Mutations in a minibinder for Vibrio glucosamine-6-phosphate deaminase

The target was glucosamine-6-phosphate deaminase from Vibrio, modeled with this sequence: MTDTTNLSNEQLSLLGKALLSVQRLENSLYQSIRALCKQNSSSDTQAIENLTSEQFLKGTITELKPVIQQLYDVFGETLALSSAELNEFLYKRNLVSLSFWQVTTTSVKGNEKLANPTQFLQELIDQCDLWLTKVDHK

The 76-residue minibinder started as: SRVEQAERELERAGERYEREMDAAIVLGQDVLENLPKMPSKEAQQAAEDRFIDAYAQALRNYQNARDDYQRVVDNS

The two are predicted to dock like this:
Amino acid sequence: MTDTTNLSNEQLSLLGKALLSVQRLENSLYQSIRALCKQNSSSDTQAIENLTSEQFLKGTITELKPVIQQLYDVFGETLALSSAELNEFLYKRNLVSLSFWQVTTTSVKGNEKLANPTQFLQELIDQCDLWLTKVDHK
Amino acid sequence: SRVEQAERELERAGERYEREMDAAIVLGQDVLENLPKMPSKEAQQAAEDRFIDAYAQALRNYQNARDDYQRVVDNS
């Protein structure tokens, strides 16, 4: 296999699968949010209604936090995922999308490293599948 | 300096990585929209593999750039 500075082909495949699972969940969440806004068109939801799919898929936790807070203020827990679940998802998404290189490579110095990147990715895929079931059930 | 030049090269690699990730995200959306329409599981897997390969290539390119930067730092 490759050295610790390069992900193995198996790990790259699993990373790709994890990212696809993340995108699948994001698409379903976004559509759920849009459906809620349509059903409550008289509500004061302008910022949420202006959120594009691209902004949702690419937004950092910091960028999305005000919109997410507003979302739960307006709709409460009517979304399939709780606020805690959504924040956990966005945290893990950011690790995979933005920080995975830093948290997995021994040649890049840092305080936080994943002890088992393969297990993390597999668990994330499984967790996204569970969350997707919740979102699609609604 | 050599380190400063290496920092600028890493910055350019980061900008390229962001563009490559944007393209991979678009490809992932296309894959997800078209999976139900595909004629076989083999076609579905091939489409998923294209996405996986695009993302893997973007990450591998950035890994190489960071390795190059670290090599300069370690040798300075």
């Amino acid at each position: 296999m490759t050295d610790t500075t390069n992900l193995s082909n198996e790990q790259l495949s699993l990373l790709g699968k994890a990212l696809l699972s993340v995108q699948r969940l994001e698409n379903s969440l976004y559509q759920s949010i849009r459906a809620l806004c349509k059903q409550n068109s008289s509500s004061d939801t302008q910022a949420i209604e202006n959120l594009t799919s691209e902004q949702f898929l690419k937004g950092t936790i910091t960028e999305l936090k005000p919109v997410i807070q507003q979302l739960y203020d307006v709709f409460g827990e009517t979304l399939a995922l709780s606020s805690a679940e959504l924040n956990e998802f966005l945290y893990k998404r950011n690790l995979v999308s933005l920080s995975f290189w830093q948290v997995t490579t021994t040649s890049v110095k840092g305080n936080e490293k994943l002890a088992n990147p393969t297990q993390f990715l597999q668990e994330l895929i499984d967790q996204c599948d569970l969350w997707l079931t919740k979102v699609d059930h609604k | 300096s050599r380190v400063e030049q290496a920092e600028r090269e890493l910055e350019r690699a980061g900008e390229r990585y962001e563009r490559e990730m944007d393209a991979a995200i678009v490809l992932g959306q296309d894959v997800l929209e078209n999976l139900p329409k595909m004629p076989s599981k083999e076609a579905q897997q091939a489409a998923e593999d294209r996405f996986i390969d695009a993302y893997a290539q973007a990450l591998r390119n950035y890994q190489n750039a960071r390795d190059d930067y670290q090599r300069v730092v370690d040798n300075s």

All structures and effects on binding described here were computed, and none has been tested by experiment.

In step 1, swapping I25->M/I52->M into the starting binder impaired predicted binding. Each mutation replaced a branched isoleucine with a longer, more flexible methionine, at position 25 in helix 1 and position 52 in helix 2. Neither design could be placed reliably on the target, so no contact explained the loss. The start remained the parent sequence, the best design so far and the basis for the next step.

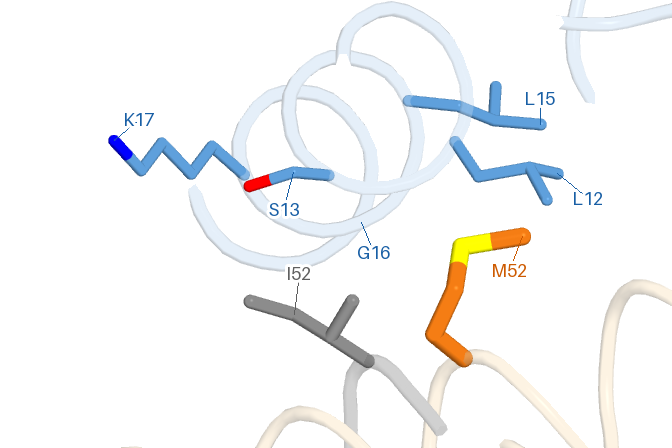
Binder mutation I52->M is shown with the old side chain in gray, the new one in orange, and target residues L12, S13, L15, G16 and K17 in blue. Dashes in these pictures mark polar contacts in a single prediction; a bond that most other predictions lack is treated as absent in the text.

In step 2, the model estimated that I25->Q did not change binding. Glutamine put a polar amide in place of a hydrocarbon side chain on helix 1, but the binder's placement stayed uncertain. The mutation was not kept.

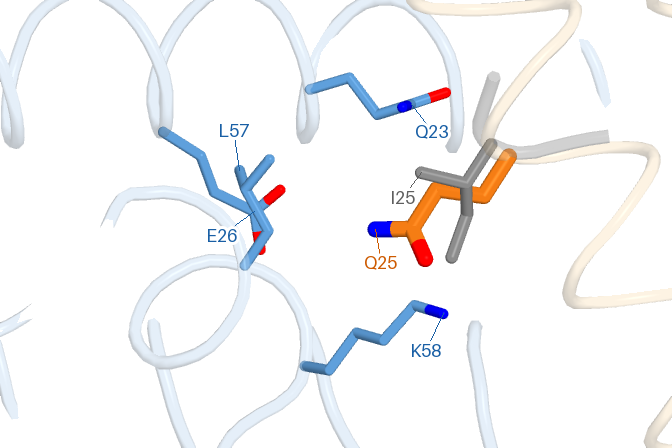
Binder mutation I25->Q is shown with target Q23, E26, L57 and K58.

Step 3 introduced D22->Q/R60->W; relative to the parent sequence, predicted binding deteriorated. Helix 1 lost a negative charge, while helix 2 exchanged a positive charge for a bulky aromatic group. The loss could not be assigned to either mutation, and both were dropped.

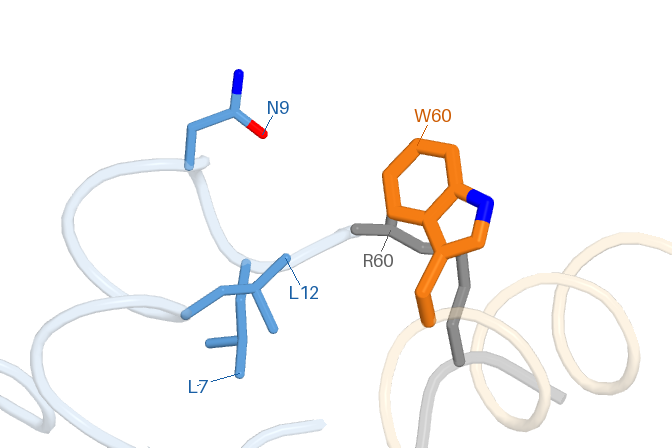
Binder mutation R60->W appears beside target L7, N9 and L12.

In step 4, the E48->R/Y55->F variant's predicted affinity decreased. These helix 2 mutations reversed a charge and removed a tyrosine hydroxyl while retaining its ring. Either could alter polar interactions, but the modeled complexes were too uncertain to show how. The parent sequence stood.

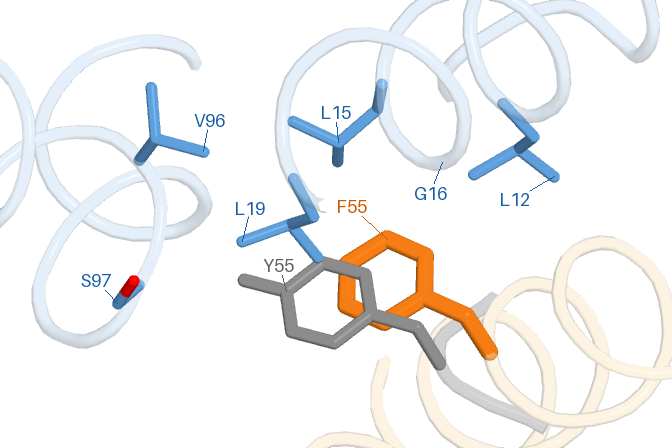
Binder mutation Y55->F is shown with target L12, L15, G16, L19, V96 and S97.

Placed in the parent sequence at step 5, A56->S did not alter predicted binding. Serine added a hydroxyl to a small helix 2 side chain without settling where the binder sat, and alanine was retained.

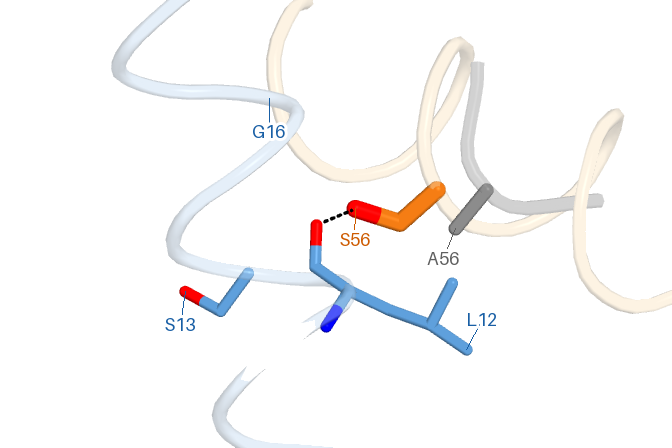
Binder mutation A56->S appears with target L12, S13 and G16.

For step 6, the model estimated that L32->S/E48->W diminished binding. A hydrophobic side chain on helix 1 became small and polar, and an acidic one on helix 2 became large and aromatic. There were no trustworthy contacts to separate their effects, and the pair was discarded.

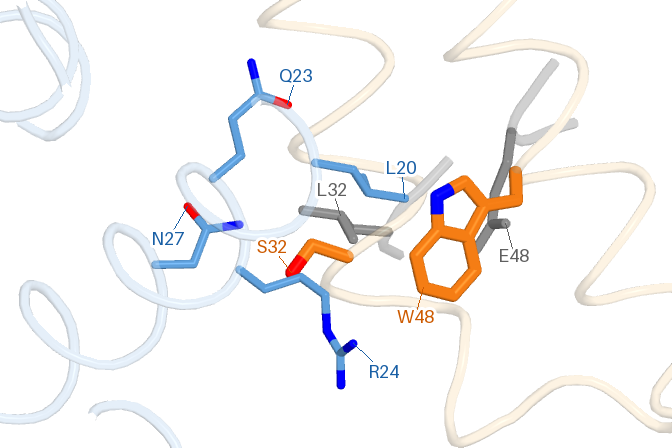
Binder mutations L32->S/E48->W are shown with target L20, Q23, R24 and N27.

Step 7 made Q70->G, and predicted binding persisted unchanged. Glycine usually destabilizes helices, but removing this helix 2 side chain carried no evident cost in a complex that remained poorly defined. The parent sequence kept Q70.

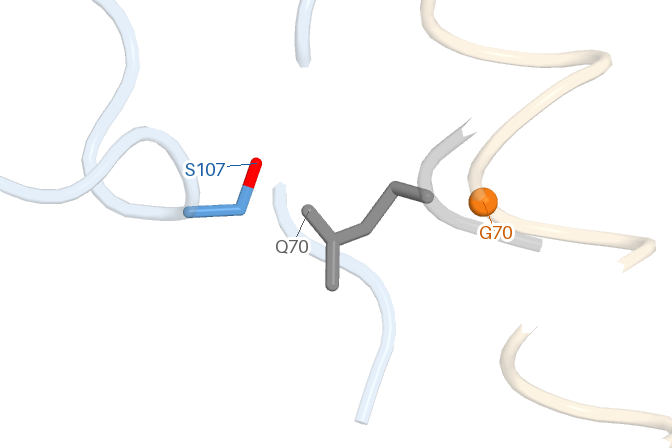
Binder mutation Q70->G appears near target S107.

In step 8, the I25->M variant's predicted affinity was maintained. Unlike the parent sequence, it had a well-defined placement, with binder M25 making a backbone hydrogen bond to target Q23 and resting against target L57 and K58. That brought no clear advantage, so it was not carried forward. The neutral result suggested that the loss in step 1 came from I52->M or from the combination.

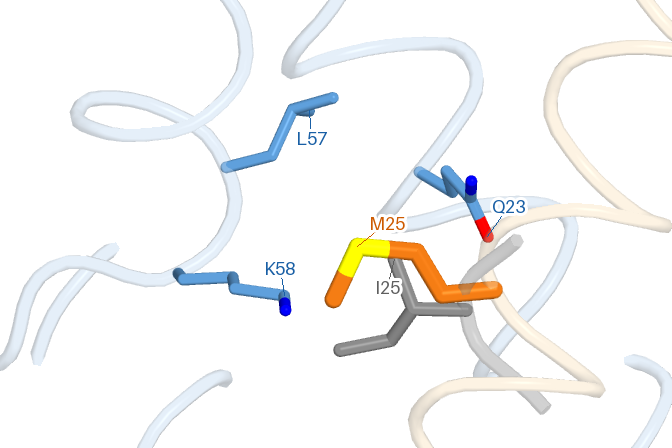
Binder mutation I25->M is shown with target Q23, L57 and K58.

Swapped into the parent sequence at step 9, A24->D left predicted binding about the same. It added a negative charge to helix 1, with no dependable contacts to compare before or after, and was set aside.

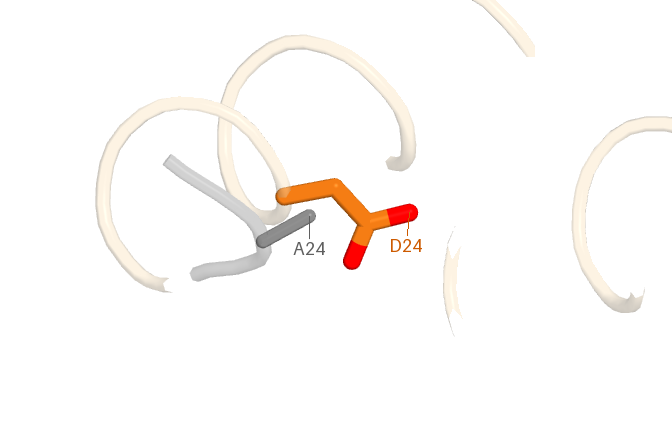
Binder mutation A24->D is shown with no target residue close enough to draw.

In step 10, the model estimated that I52->D weakened binding. Aspartate is short, charged and unfavorable in the middle of a helix, so it may have compromised packing or helix 2 itself. No reliable arrangement of the complex was available to check this, and I52 stayed.

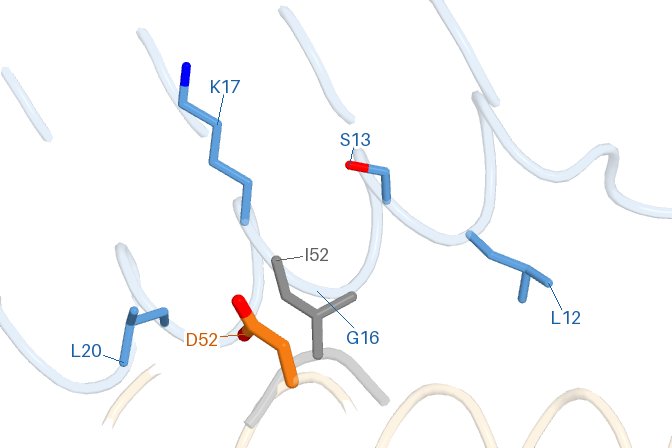
Binder mutation I52->D appears with target L12, S13, G16, K17 and L20.

Step 11 introduced L32->Y; compared with the parent sequence, predicted binding worsened. Both a larger ring here and a smaller serine in step 6 had accompanied losses, hinting that leucine suited this helix 1 position. However, serine was never tried alone, and the contacts were unresolved. L32 was retained.

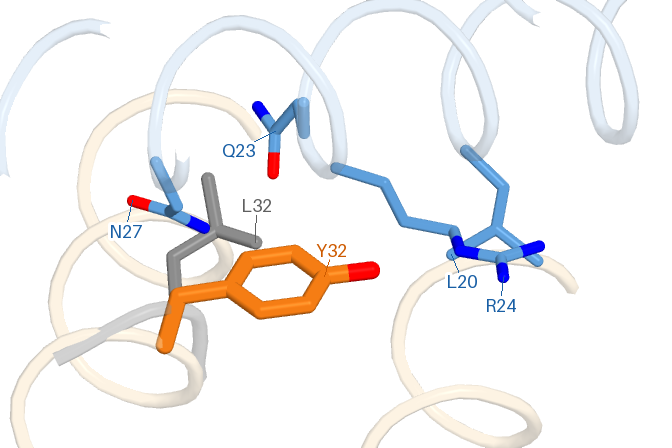
Binder mutation L32->Y is shown with target L20, Q23, R24 and N27, with the old binder overlaid on the new pose.

In step 12, the I25->Y/R60->K variant's predicted affinity increased, and the previously uncertain placement became well defined. On helix 1, binder Y25 lay against target Q23 and L57, made a backbone hydrogen bond to that glutamine, and hydrogen-bonded to target S53. On helix 2, binder K60 hydrogen-bonded to target N9 and leaned on target L12.

Tyrosine and lysine each combine a nonpolar body with a hydrogen-bonding tip, which plausibly suited these patches of mixed leucine and polar residues. Neither mutation was tried alone, so the credit belonged to the pair. This variant became the parent sequence.

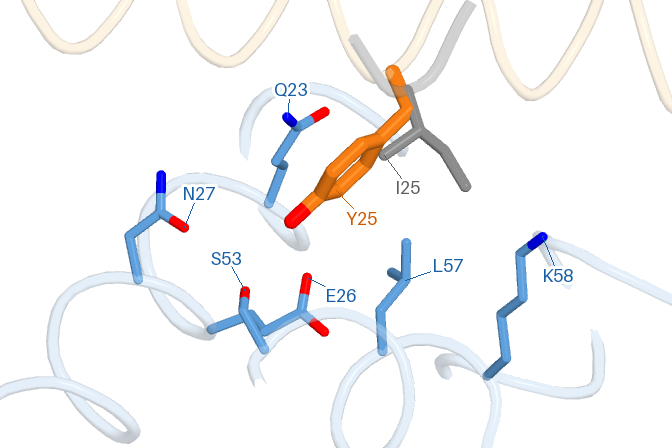
Binder mutation I25->Y appears with target Q23, E26, N27, S53, L57 and K58.

Introduced into that parent sequence at step 13, Y25->S/Y55->M severely impaired predicted binding. Binder Y25 had engaged target Q23, S53 and L57, while binder Y55 on helix 2 had covered target G16 and L19 and hydrogen-bonded to target Q23. Without the two tyrosines, the binder no longer had a reliable position. Serine lacks the ring's reach and methionine lacks the hydroxyl, so lost packing and hydrogen bonding probably contributed, in unknown shares. Both tyrosines were kept.

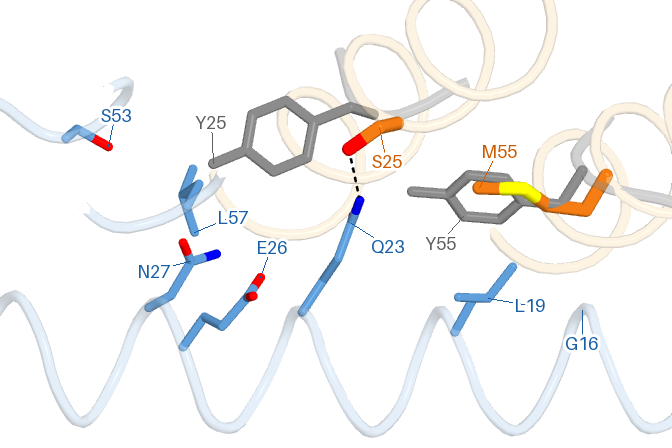
Binder mutations Y25->S/Y55->M are shown with target G16, L19, Q23, S53 and L57.

For step 14, the model estimated that E48->I/K60->R diminished binding. Binder I48 still touched target L20 but could not form glutamate's salt bridge with target R24. Binder R60 lay against target T4, whereas lysine had contacted target N9 and L12.

The whole binder also shifted. Binder Y55 gained a hydrogen bond to the backbone of target V96, but binder Q29 lost its hydrogen bond to target Q23, and binder I52 and L59 left target K17 and L12, respectively. Either helix 2 mutation might have driven the rearrangement, and neither was kept.

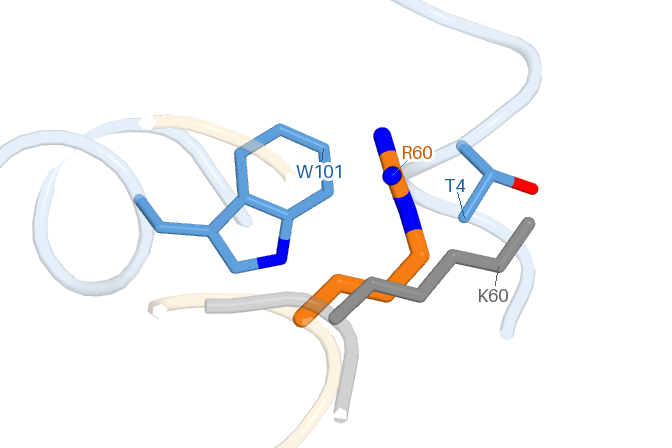
Binder mutation K60->R is shown with target T4 and W101, with the old binder overlaid on the new pose.

Step 15 made L59->A; relative to the parent sequence, predicted binding improved. This helix 2 leucine had touched target L12, L15 and W101, whereas alanine reached only the tryptophan. Elsewhere, hydrogen bonds appeared between binder Y17 and target W101, and between binder R66 and target T105. The smaller side chain may have let the surrounding surfaces settle together, outweighing the packing it gave up. A59 joined the parent sequence.

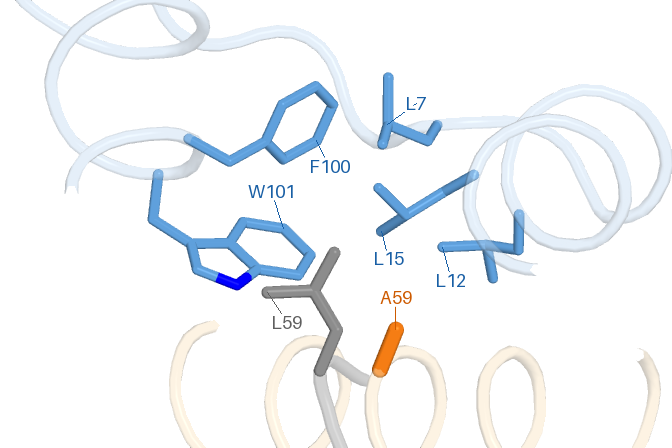
Binder mutation L59->A appears with target L7, L12, L15, F100 and W101.

In step 16, the E48->I variant's predicted affinity fell sharply. Isoleucine again preserved contact with target L20 and removed the salt bridge to target R24, this time with no accompanying mutation. Binder F51 gained contact with target L19, but binder I52 and Y55 lost their packing against target L20 and G16, respectively, and binder K60 lost its hydrogen bond to target N9. The charge pair probably helped align helix 2, a job that hydrophobic contact alone could not do. E48 stayed.

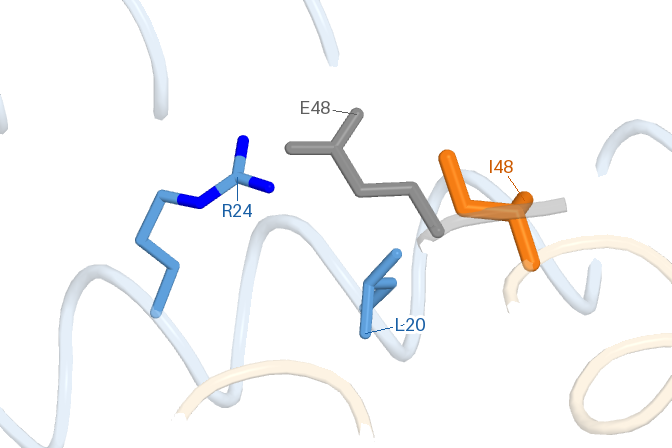
Binder mutation E48->I is shown with target L20 and R24.

Swapped into the parent sequence at step 17, F51->V greatly boosted predicted binding. Both phenylalanine and valine at this helix 2 position rested against target L20, so the contacts did not explain the gain. One possibility is that compact valine supplied the hydrophobic contact with less crowding than the ring. V51 was carried forward.

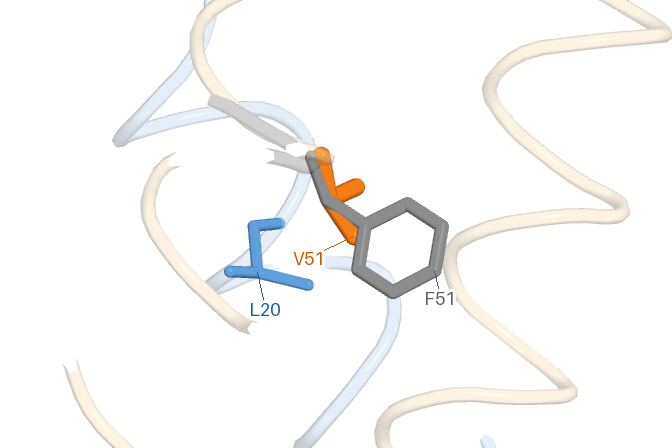
Binder mutation F51->V appears beside target L20.

In step 18, the model estimated that D67->N did not change binding. Aspartate and its neutral counterpart asparagine both hydrogen-bonded to target N6, suggesting that this helix 2 position did not need a negative charge. The parent sequence kept D67.

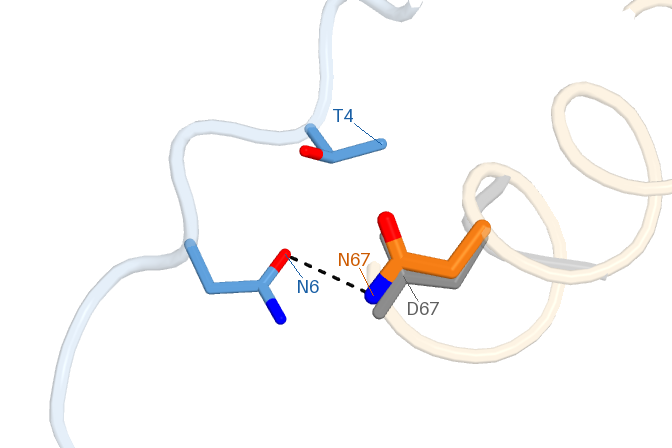
Binder mutation D67->N is shown with target T4 and N6.

Step 19 introduced I52->Q/D67->H, and predicted binding held steady. Binder Q52 lay against target G16, K17 and L20 as isoleucine had, perhaps using the nonpolar part of its side chain. Farther along helix 2, binder H67 replaced the hydrogen bond to target N6 with packing against it and a hydrogen bond to the backbone of target T5. Both mutations appeared tolerated, although opposing effects could have canceled. Neither was adopted.

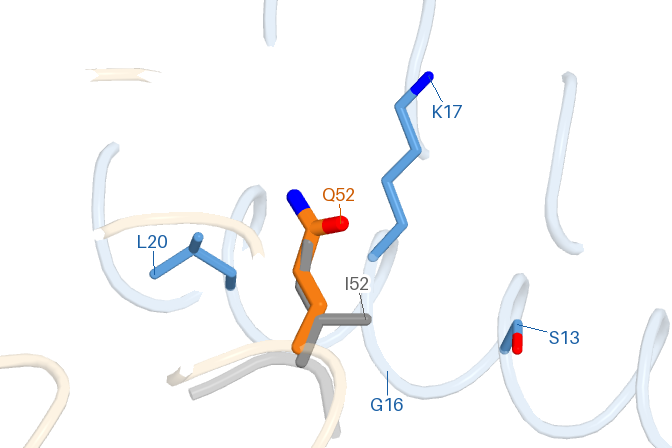
Binder mutation I52->Q appears with target S13, G16, K17 and L20.

The best design overall came from step 17 and carried I25->Y/F51->V/L59->A/R60->K. It had a confidently modeled interface and was predicted to bind far better than the start.

Its sequence was: SRVEQAERELERAGERYEREMDAAYVLGQDVLENLPKMPSKEAQQAAEDRVIDAYAQAAKNYQNARDDYQRVVDNS

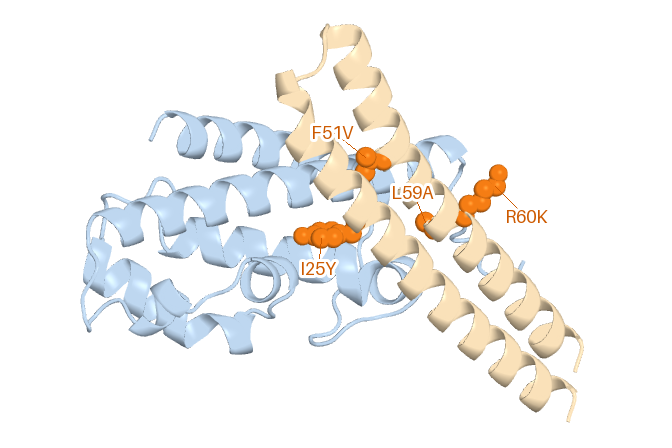
The whole final complex is shown with the target in pale blue, the binder in pale orange, and side chains that differ from the start as orange spheres.

Taken together, the predictions favored a binder that covered the target's helical surface around L12, G16, L19 and L20 and paired with the polar residues alongside it. The clearest preference was for glutamate at binder position 48, opposite target R24. Every variant that replaced it fared worse, although only isoleucine was tried alone. Binder Y25, Q29 and Y55 formed hydrogen bonds with target Q23, and removing both tyrosines was costly. Binder K60 linked target N9 and L12, though the support for lysine came only from paired mutations.

For packing, the predictions favored modest size: valine at binder position 51 and leucine at 32 against target L20, and alanine at 59 against target W101, which binder Y17, Y62, Q63 and R66 also surrounded. Binder position 52 suited isoleucine and appeared to accept glutamine, while position 67 accommodated several hydrogen-bonding side chains. The modeled results argued against aspartate and probably methionine at 52, tyrosine at 32, a return to the bulkier residues at 51 and 59, and giving up the salt bridge to target R24 for a purely hydrophobic contact.